# Fitting a minibinder to a Fic family protein

The target is a Fic family protein from Gammaproteobacteria, or possibly one domain of it. The binding site combines a largely hydrophobic helical face with neighbouring strands and an arginine-rich patch. Throughout, structures and effects on binding are inferred by computation, not observed.

Target sequence: VLDGKRVLGLPREIQEVRNAFSAYEVMPEWQPSLRDDLLAAHALLMHGLIDDAGSYRRGGVGIYRGERLLHMAPPANRVPQLMDDLLAWLSRCELHPLIASCVFHFEFEFIHPFAGGNRRMGRLWQTLI

Starting binder, 63 residues: NEEEAVDFESIRAAMRSAVSKLEELQKRLKRGEASDDEKRKLDKLIIAILIRTQEFLDQFPDD

Structure prediction before any mutation:
């Protein structure tokens, strides 16, 4: 039966699950302080879900609690440098991995470097560290 | 209502200060220069960092 609710291509929820499996399958090969690995992970995680999978955002993003703006993330033109600084910190960090992962996750979400999937990426990367 | 209109910049500043203190204290501890008071402060700093990161992340909506 042709279901009139079906969309050609994968439903979004199924695509999200396939992307997560793909990301977790590759995860042992990534190093958490390498920018190219971070971008590759986002590309896999968000494949087919957003236009900018695997690239930092090009526009501004606000973070809301209901209708209230909590945080306007840094301007997009600052994101590459902010992320490079964060990754450099991580690469030389000697704190316990549990602590380092929490600090990284905090800073990552403050920067909010992608147009979408920041929460999923932050959780994935915290797991890797 | 005490639900937080907590300023994210203020939370970040406090967190970066706590991380900096922890890094310095850990370095002193490795050199054998930390007092007993400073060793006790290490645990408090770790707990504070963990709490602050969790409080911040709880403010973010899911994707």
């Amino acid at each position: 039966v042709l279901d009139g609710k079906r969309v050609l291509g994968l439903p979004r929820e199924i695509q999200e699950v396939r992307n997560a499996f793909s990301a977790y399958e590759v995860m042992p090969e990534w190093q958490p302080s390498l920018r190219d690995d971070l971008l590759a992970a986002h590309a896999l995680l968000m494949h087919g879900l957003i236009d900018d999978a695997g690239s930092y955002r090009r526009g501004g993003v606000g973070i809301y609690r209901g209708e209230r703006l909590l945080h306007m993330a840094p301007p997009a033109n600052r994101v590459p440098q902010l992320m490079d600084d964060l990754l450099a910190w991580l690469s030389r960090c000697e704190l316990h991995p549990l602590i380092a992962s929490c600090v990284f996750h905090f800073e990552f979400e403050f920067i909010h470097p992608f147009a979408g999937g920041n929460r999923r990426m932050g959780r994935l990367w915290q797991t890797l560290i | 209502n005490e639900e937080e209109a907590v300023d994210f910049e203020s939370i970040r500043a406090a967190m970066r200060s706590a991380v900096s203190k922890l890094e310095e204290l850990q370095k002193r501890l490795k050199r054998g220069e930390a007092s007993d008071d400073e060793k006790r402060k290490l645990d408090k700093l770790i707990i504070a960092i963990l709490i602050r990161t969790q409080e911040f992340l709880d403010q973010f909506p899911d994707d």

The binder lays its second and third helices across the target's Ile99, Val103, Phe106 and Phe110, while its C-terminal tail reaches the target's Arg119 and Arg120. Each variant is made from the best design so far, called the template, and compared with it. All mutations are in the binder.

## The helical face

In the presence of R12K/L50V, predicted binding to the target appears diminished. In the template, the binder's Arg12 lies against the target's Phe106 and Phe110 and forms a salt bridge with Glu107, while Leu50, on the third helix, touches the target's Cys102. Both replacements are shorter and may reach their partners less well, but the variant cannot be placed reliably enough to tell. The template is unchanged.

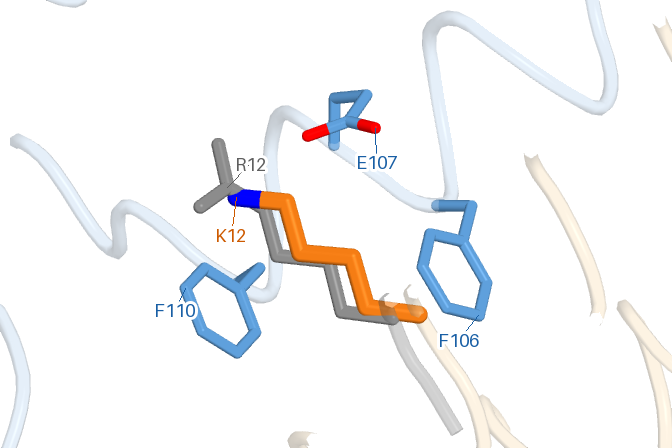
R12K beside the target's Phe106, Glu107 and Phe110, with the old side chain in gray, the new one in orange and target residues in blue. Here and below, any dashes link polar atoms that lie close in one sampled model; the discussion ignores those that don't recur across predictions.

As far as predicted binding goes, R12Y/F56M/D63S is detrimental. It removes the binder's salt bridges from Arg12 to the target's Glu107 and from Asp63 to the target's Arg120, along with the Phe56 ring that meets the target's Phe106 and Phe110. Any of these losses could matter, and no dependable model of the complex distinguishes them. The variant is dropped.

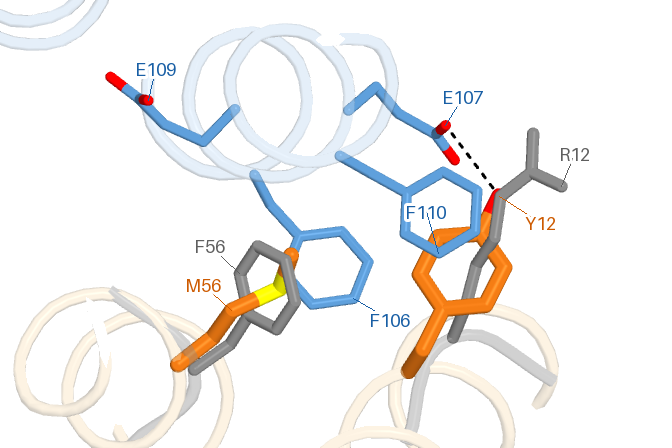
R12Y and F56M with the target's Phe106, Glu107, Glu109 and Phe110.

Benchmarked against the template, the M15L/I46K/P61G variant ranks about equally for predicted binding. The binder's Leu15 keeps methionine's contact with the target's Phe106, and Lys46 keeps isoleucine's contact with Ile99. In the tail, Pro61 rested on the target's Ile63, whereas glycine only grazes Arg119. Gains and losses may cancel here, and the template stays.

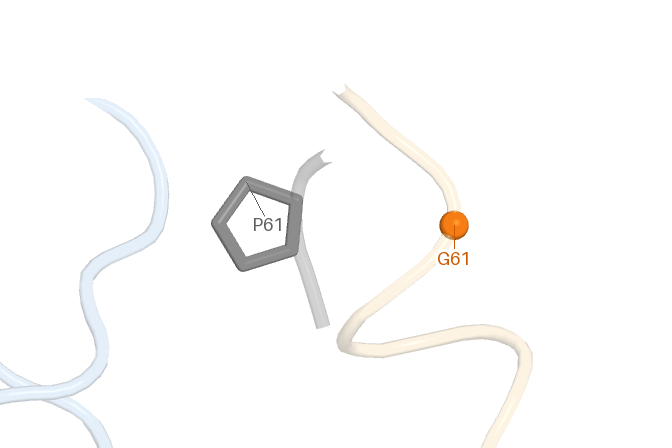
P61G, with the old binder laid onto the new pose and no target residue near enough to draw.

With M15L/S17A, modelled binding appears enhanced. Both mutations lie in the second helix, where Leu15 again meets the target's Phe106 and neither serine nor alanine at 17 makes a lasting contact. The contacts therefore do not explain the gain, although leucine is less flexible than methionine and alanine favors a helix more than serine does. This variant becomes the template.

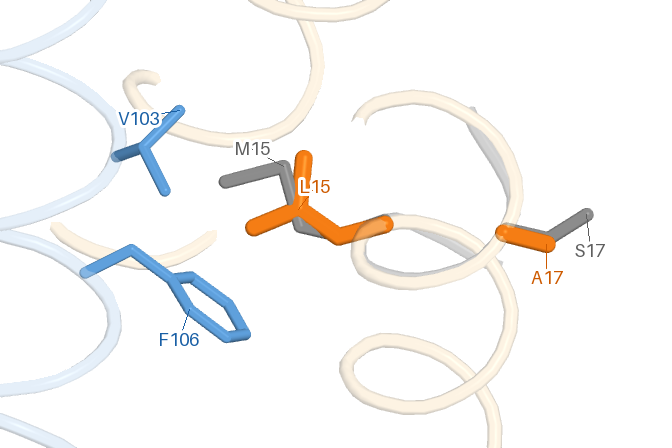
M15L and S17A with the target's Val103 and Phe106.

For predicted binding, N1L/L22F is unfavorable. The binder's Asn1 has no regular partner on the target, but Leu22 in the second helix fits against the target's Leu95 and Ile99. A rigid phenyl ring may be too bulky there, though the paired mutation and an uncertain binding position leave this unproven. Neither change is kept.

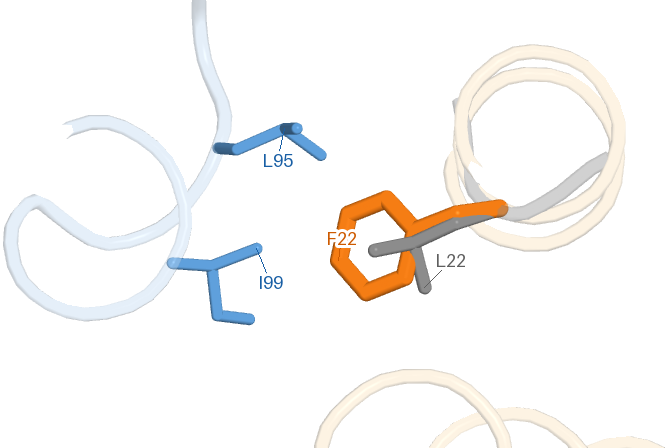
L22F near the target's Leu95 and Ile99, with the variant laid onto the earlier design's pose.

## The edges of the site and the tail

Set against the template, K30N/D63W ranks far lower for predicted binding. The binder's Lys30 forms a salt bridge with the target's Glu94 at one end of the site. At the other, Asp63 pairs with the target's Arg120 and hydrogen bonds to the backbone of Asn118, Arg119 and Arg120. The variant has no trustworthy placement, but removing both charged side chains plausibly loosens both ends. It is discarded.

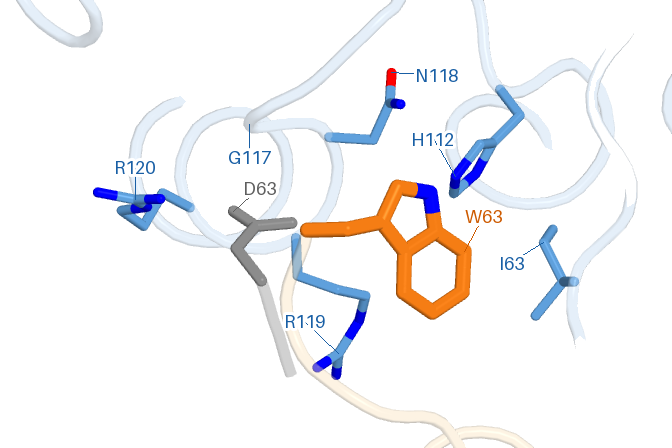
D63W near the target's His112, Gly117, Asn118, Arg119 and Arg120, with the variant laid onto the earlier design's pose.

In the presence of E4D/F8P/R12Q, computed binding appears stronger. Position 4, in the first helix, stays clear of the target. Pro8 retains phenylalanine's contacts with the target's His71 and Phe110 but gives up Leu70, and its place near the start of the second helix is one where proline is often tolerated. Gln12 still lies against the target's Phe106 and Phe110, and replaces the salt bridge to Glu107 with a hydrogen bond. A positive charge thus seems dispensable at 12. No single mutation can be credited, and all three enter the template.

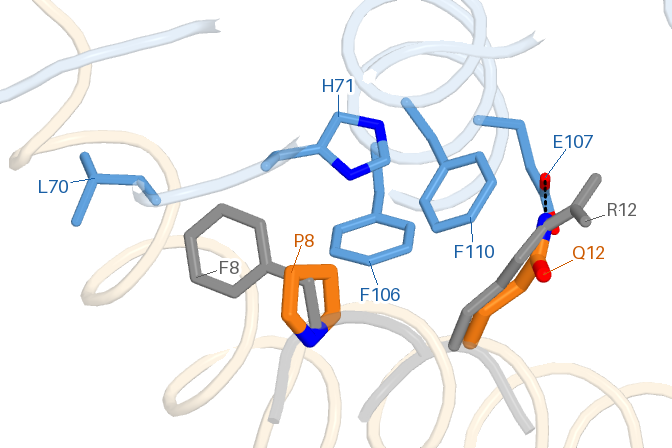
R12Q and F8P with the target's Leu70, His71, Phe106, Glu107 and Phe110.

As far as modelled binding goes, D63G is detrimental. The binder's Asp63 hydrogen bonds to the target backbone from Gly117 to Arg120 and forms a salt bridge with Arg120; glycine holds none of these contacts. The binder's Asp62 picks up a salt bridge with the target's Arg119, apparently too little to compensate. This single mutation suggests that the cradle of backbone amides and arginines suits a carboxylate. Asp63 stays.

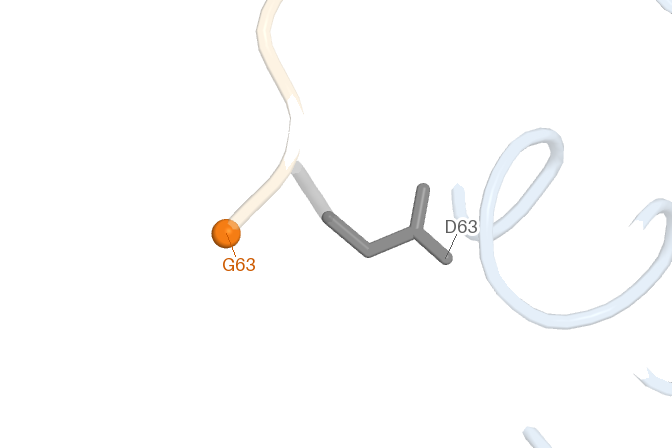
D63G, with the old binder laid onto the new pose and no target residue within drawing range.

Compared with the template, P61G alone ranks lower for predicted binding. Proline's contact with the target's Ile63 again gives way to a glancing touch on Arg119. The binder's Leu57 also loses its backbone hydrogen bond to Arg119, and Phe60 loses contact with the same arginine. Proline probably steadies the tail, a benefit whose loss may have been masked by the accompanying mutations in M15L/I46K/P61G. Pro61 is retained.

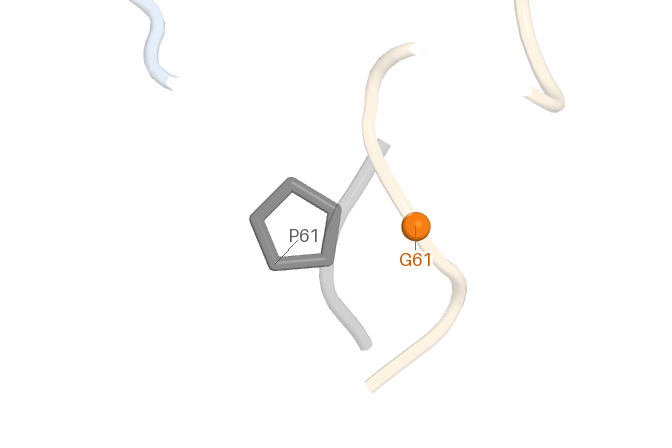
P61G, shown with the old binder laid onto the new pose, where no target residue lies close enough to appear.

## Around the target's Phe106

With F56A, predicted binding appears diminished. In this template, the binder's Phe56 reaches from the third helix to the target's Leu70, whereas alanine touches Phe106. The binder's Phe60 moves onto the target's Phe106 and Phe110 and leaves Arg119, and Asp62 loses a salt bridge with the target's Arg123. Removing the ring seems to open a space that is filled at the tail's expense. The template keeps Phe56.

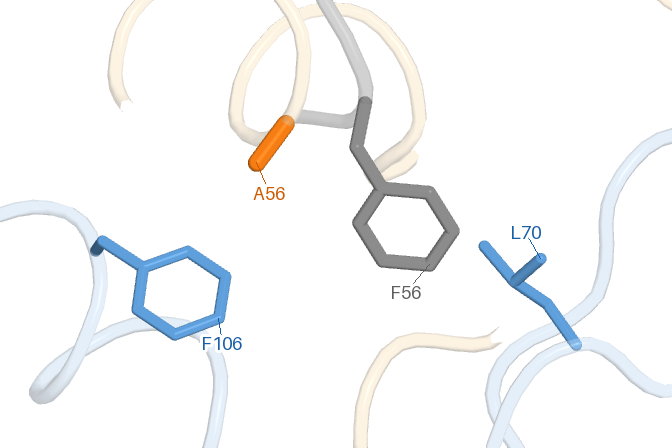
F56A with the target's Leu70 and Phe106.

In terms of predicted binding, I11Q is beneficial. Like isoleucine, glutamine at this second-helix position touches the target's Phe106. Meanwhile the binder's Phe56 gains contacts with the target's Glu109 and Phe110, and Leu57 loses Phe106. Glutamine's methylene groups can cover a ring while its amide stays solvated, and its unbranched shape may let Phe56 settle differently. Gln11 joins the template.

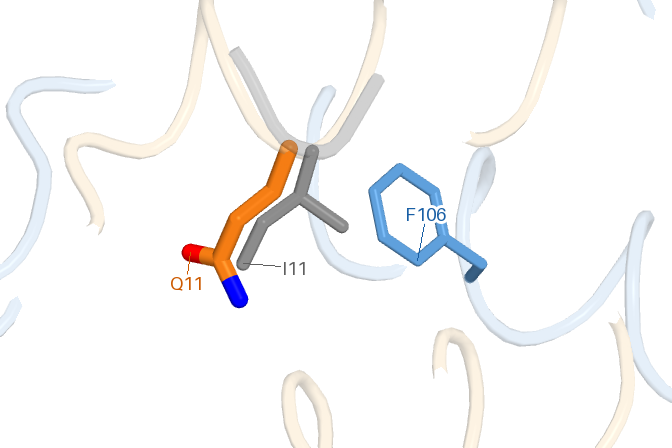
I11Q with the target's Phe106.

Benchmarked against the template, I46K/F60I ranks higher for computed binding. Lys46 keeps the contact with the target's Ile99, presumably through its aliphatic stem. Ile60 keeps phenylalanine's contacts with the target's Ile63 and Arg119, but loses His71 and a backbone hydrogen bond to Arg119. The binder's Ile49 and Leu50 now reach the target's Ile99, and Leu50 also reaches Leu98, while Leu22 leaves Ile99 and Gln26 loses a hydrogen bond to the target's Glu94. A closer fit of the third helix may help, although much of this shift also occurs in the neutral M15L/I46K/P61G variant. Both mutations are carried forward.

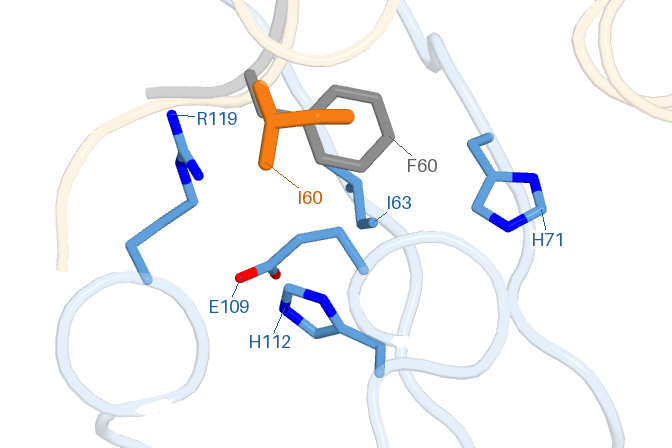
F60I with the target's Ile63, His71, Glu109, His112 and Arg119.

## The rim, the third helix and the tail

In the presence of E3A/E24A/Q26N, modelled binding appears unaffected. Positions 3 and 24 make no sustained contact before or after mutation. At the rim, the binder's Gln26 only brushes the target's Glu94 and Leu95, and asparagine rests against Leu95. Such peripheral changes seem to matter little, and the template stands.

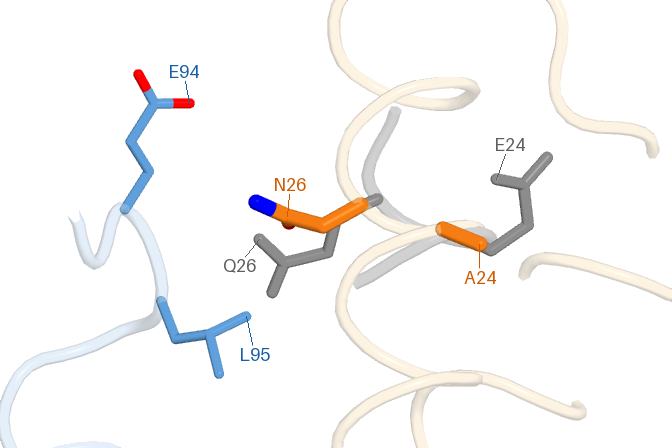
Q26N and E24A with the target's Glu94 and Leu95.

As far as predicted binding goes, F56L/I60Q/D63Q is strongly detrimental. Leu56 keeps the target's Phe106 but loses Glu109 and Phe110, and Gln60 only skims the target's Ile63 and Arg119, which isoleucine covered. Gln63 abandons aspartate's place beside the arginines and hydrogen bonds instead to the target's His112 and Gly62 backbone. Weaker packing and a displaced tail probably compound each other. None of these mutations is adopted.

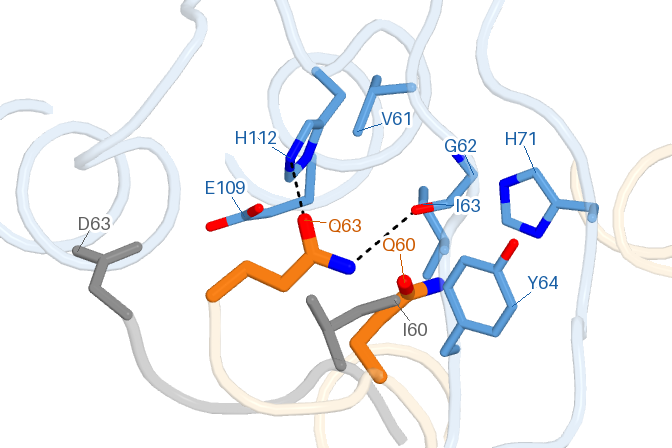
D63Q and I60Q with target residues including Gly62, Ile63, His71, Glu109 and His112.

Relative to the template, Q59V/D63Q ranks far lower for predicted binding. At the end of the third helix, Val59 touches the target's Leu70, but the backbone hydrogen bond from position 59 to the target's Arg65 disappears. Gln63 makes only faint contact with the target's Gly117 and Arg119. Being longer than aspartate and uncharged, it seems unable to reproduce the salt bridge and backbone hydrogen bonds. The template is retained.

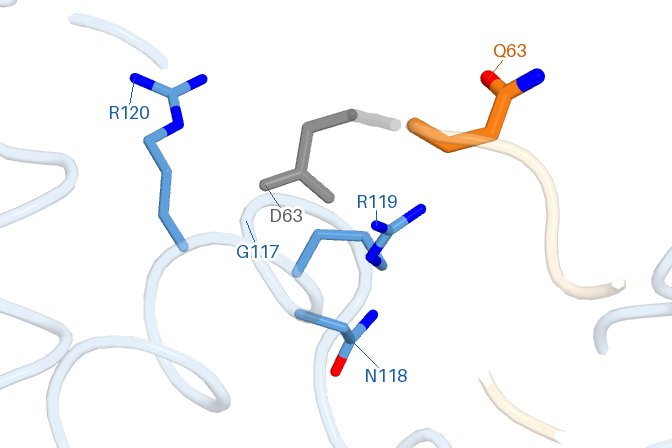
D63Q with the target's Gly117, Asn118, Arg119 and Arg120.

With L50F/D58S, computed binding appears essentially unchanged. The binder's Leu50 touches the target's Leu98, Ile99 and Cys102, while phenylalanine keeps only Cys102. Aspartate and serine at 58 both lie at the fringe of the target's Arg65. Position 50 appears to tolerate a larger hydrophobic group in this pairing, but with no gain the template stays.

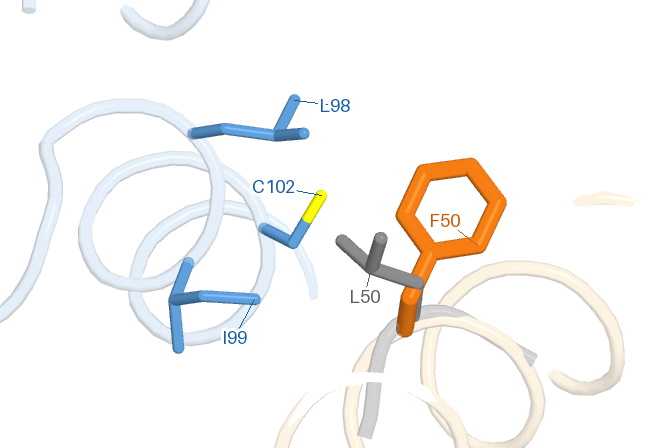
L50F with the target's Leu98, Ile99 and Cys102.

For predicted binding, Q54I/D63Q is detrimental. Neither glutamine nor isoleucine at 54, in the third helix, engages the target steadily. Gln63 again loses aspartate's hydrogen bonds and salt bridge, merely grazing the target's Arg119 and Arg120. The tail is the likelier cause, in keeping with D63G, and the variant is set aside.

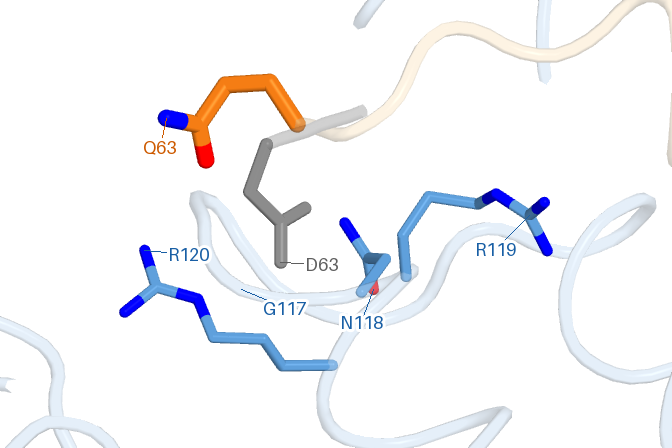
D63Q beside the target's Gly117, Asn118, Arg119 and Arg120.

## What the target asks of a binder

The best design overall carries E4D/F8P/I11Q/R12Q/M15L/S17A/I46K/F60I. Its predicted binding is far better than that of the starting binder, and its interface is modelled with confidence.

Final sequence: NEEDAVDPESQQAALRAAVSKLEELQKRLKRGEASDDEKRKLDKLKIAILIRTQEFLDQIPDD

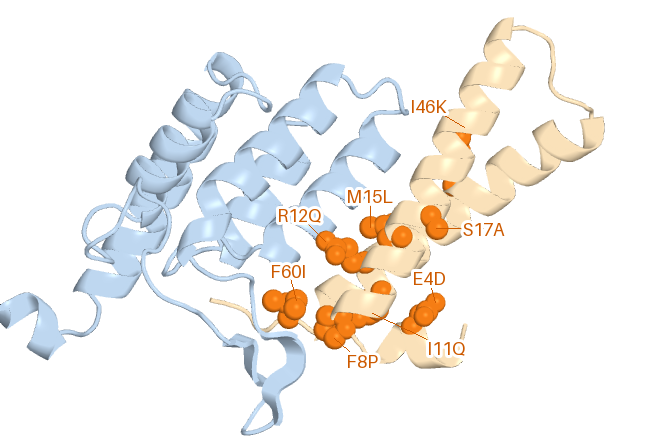
The whole final complex, with the target in pale blue, the binder in pale orange and side chains that differ from the start as orange spheres.

The predictions favor a binder that covers the target's hydrophobic helical face and fastens its tail beside Arg119 and Arg120. Around the target's Phe106 and Phe110, they favor phenylalanine at binder position 56 and glutamine at 11, with Pro8, Gln12 and Leu15 each accepted as part of a group of mutations. The binder's Val19, Leu22, Lys46, Ile49, Leu50, Thr53 and Leu57 supply the remaining nonpolar surface along that face. Its Arg16, Glu23 and Lys30 provide polar partners for the target's Glu107, Trp89 and Glu94, although none is tested alone.

In the tail, the predictions favor a hydrophobic residue at 60, proline at 61 and, most consistently, aspartate at 63, whose short acidic side chain suits the target's backbone amides and Arg120. Every variant replacing that aspartate is predicted to bind less well. The changes to avoid are therefore loss of this carboxylate, glycine at 61, removal of the ring at 56 and, less certainly, added bulk at 22.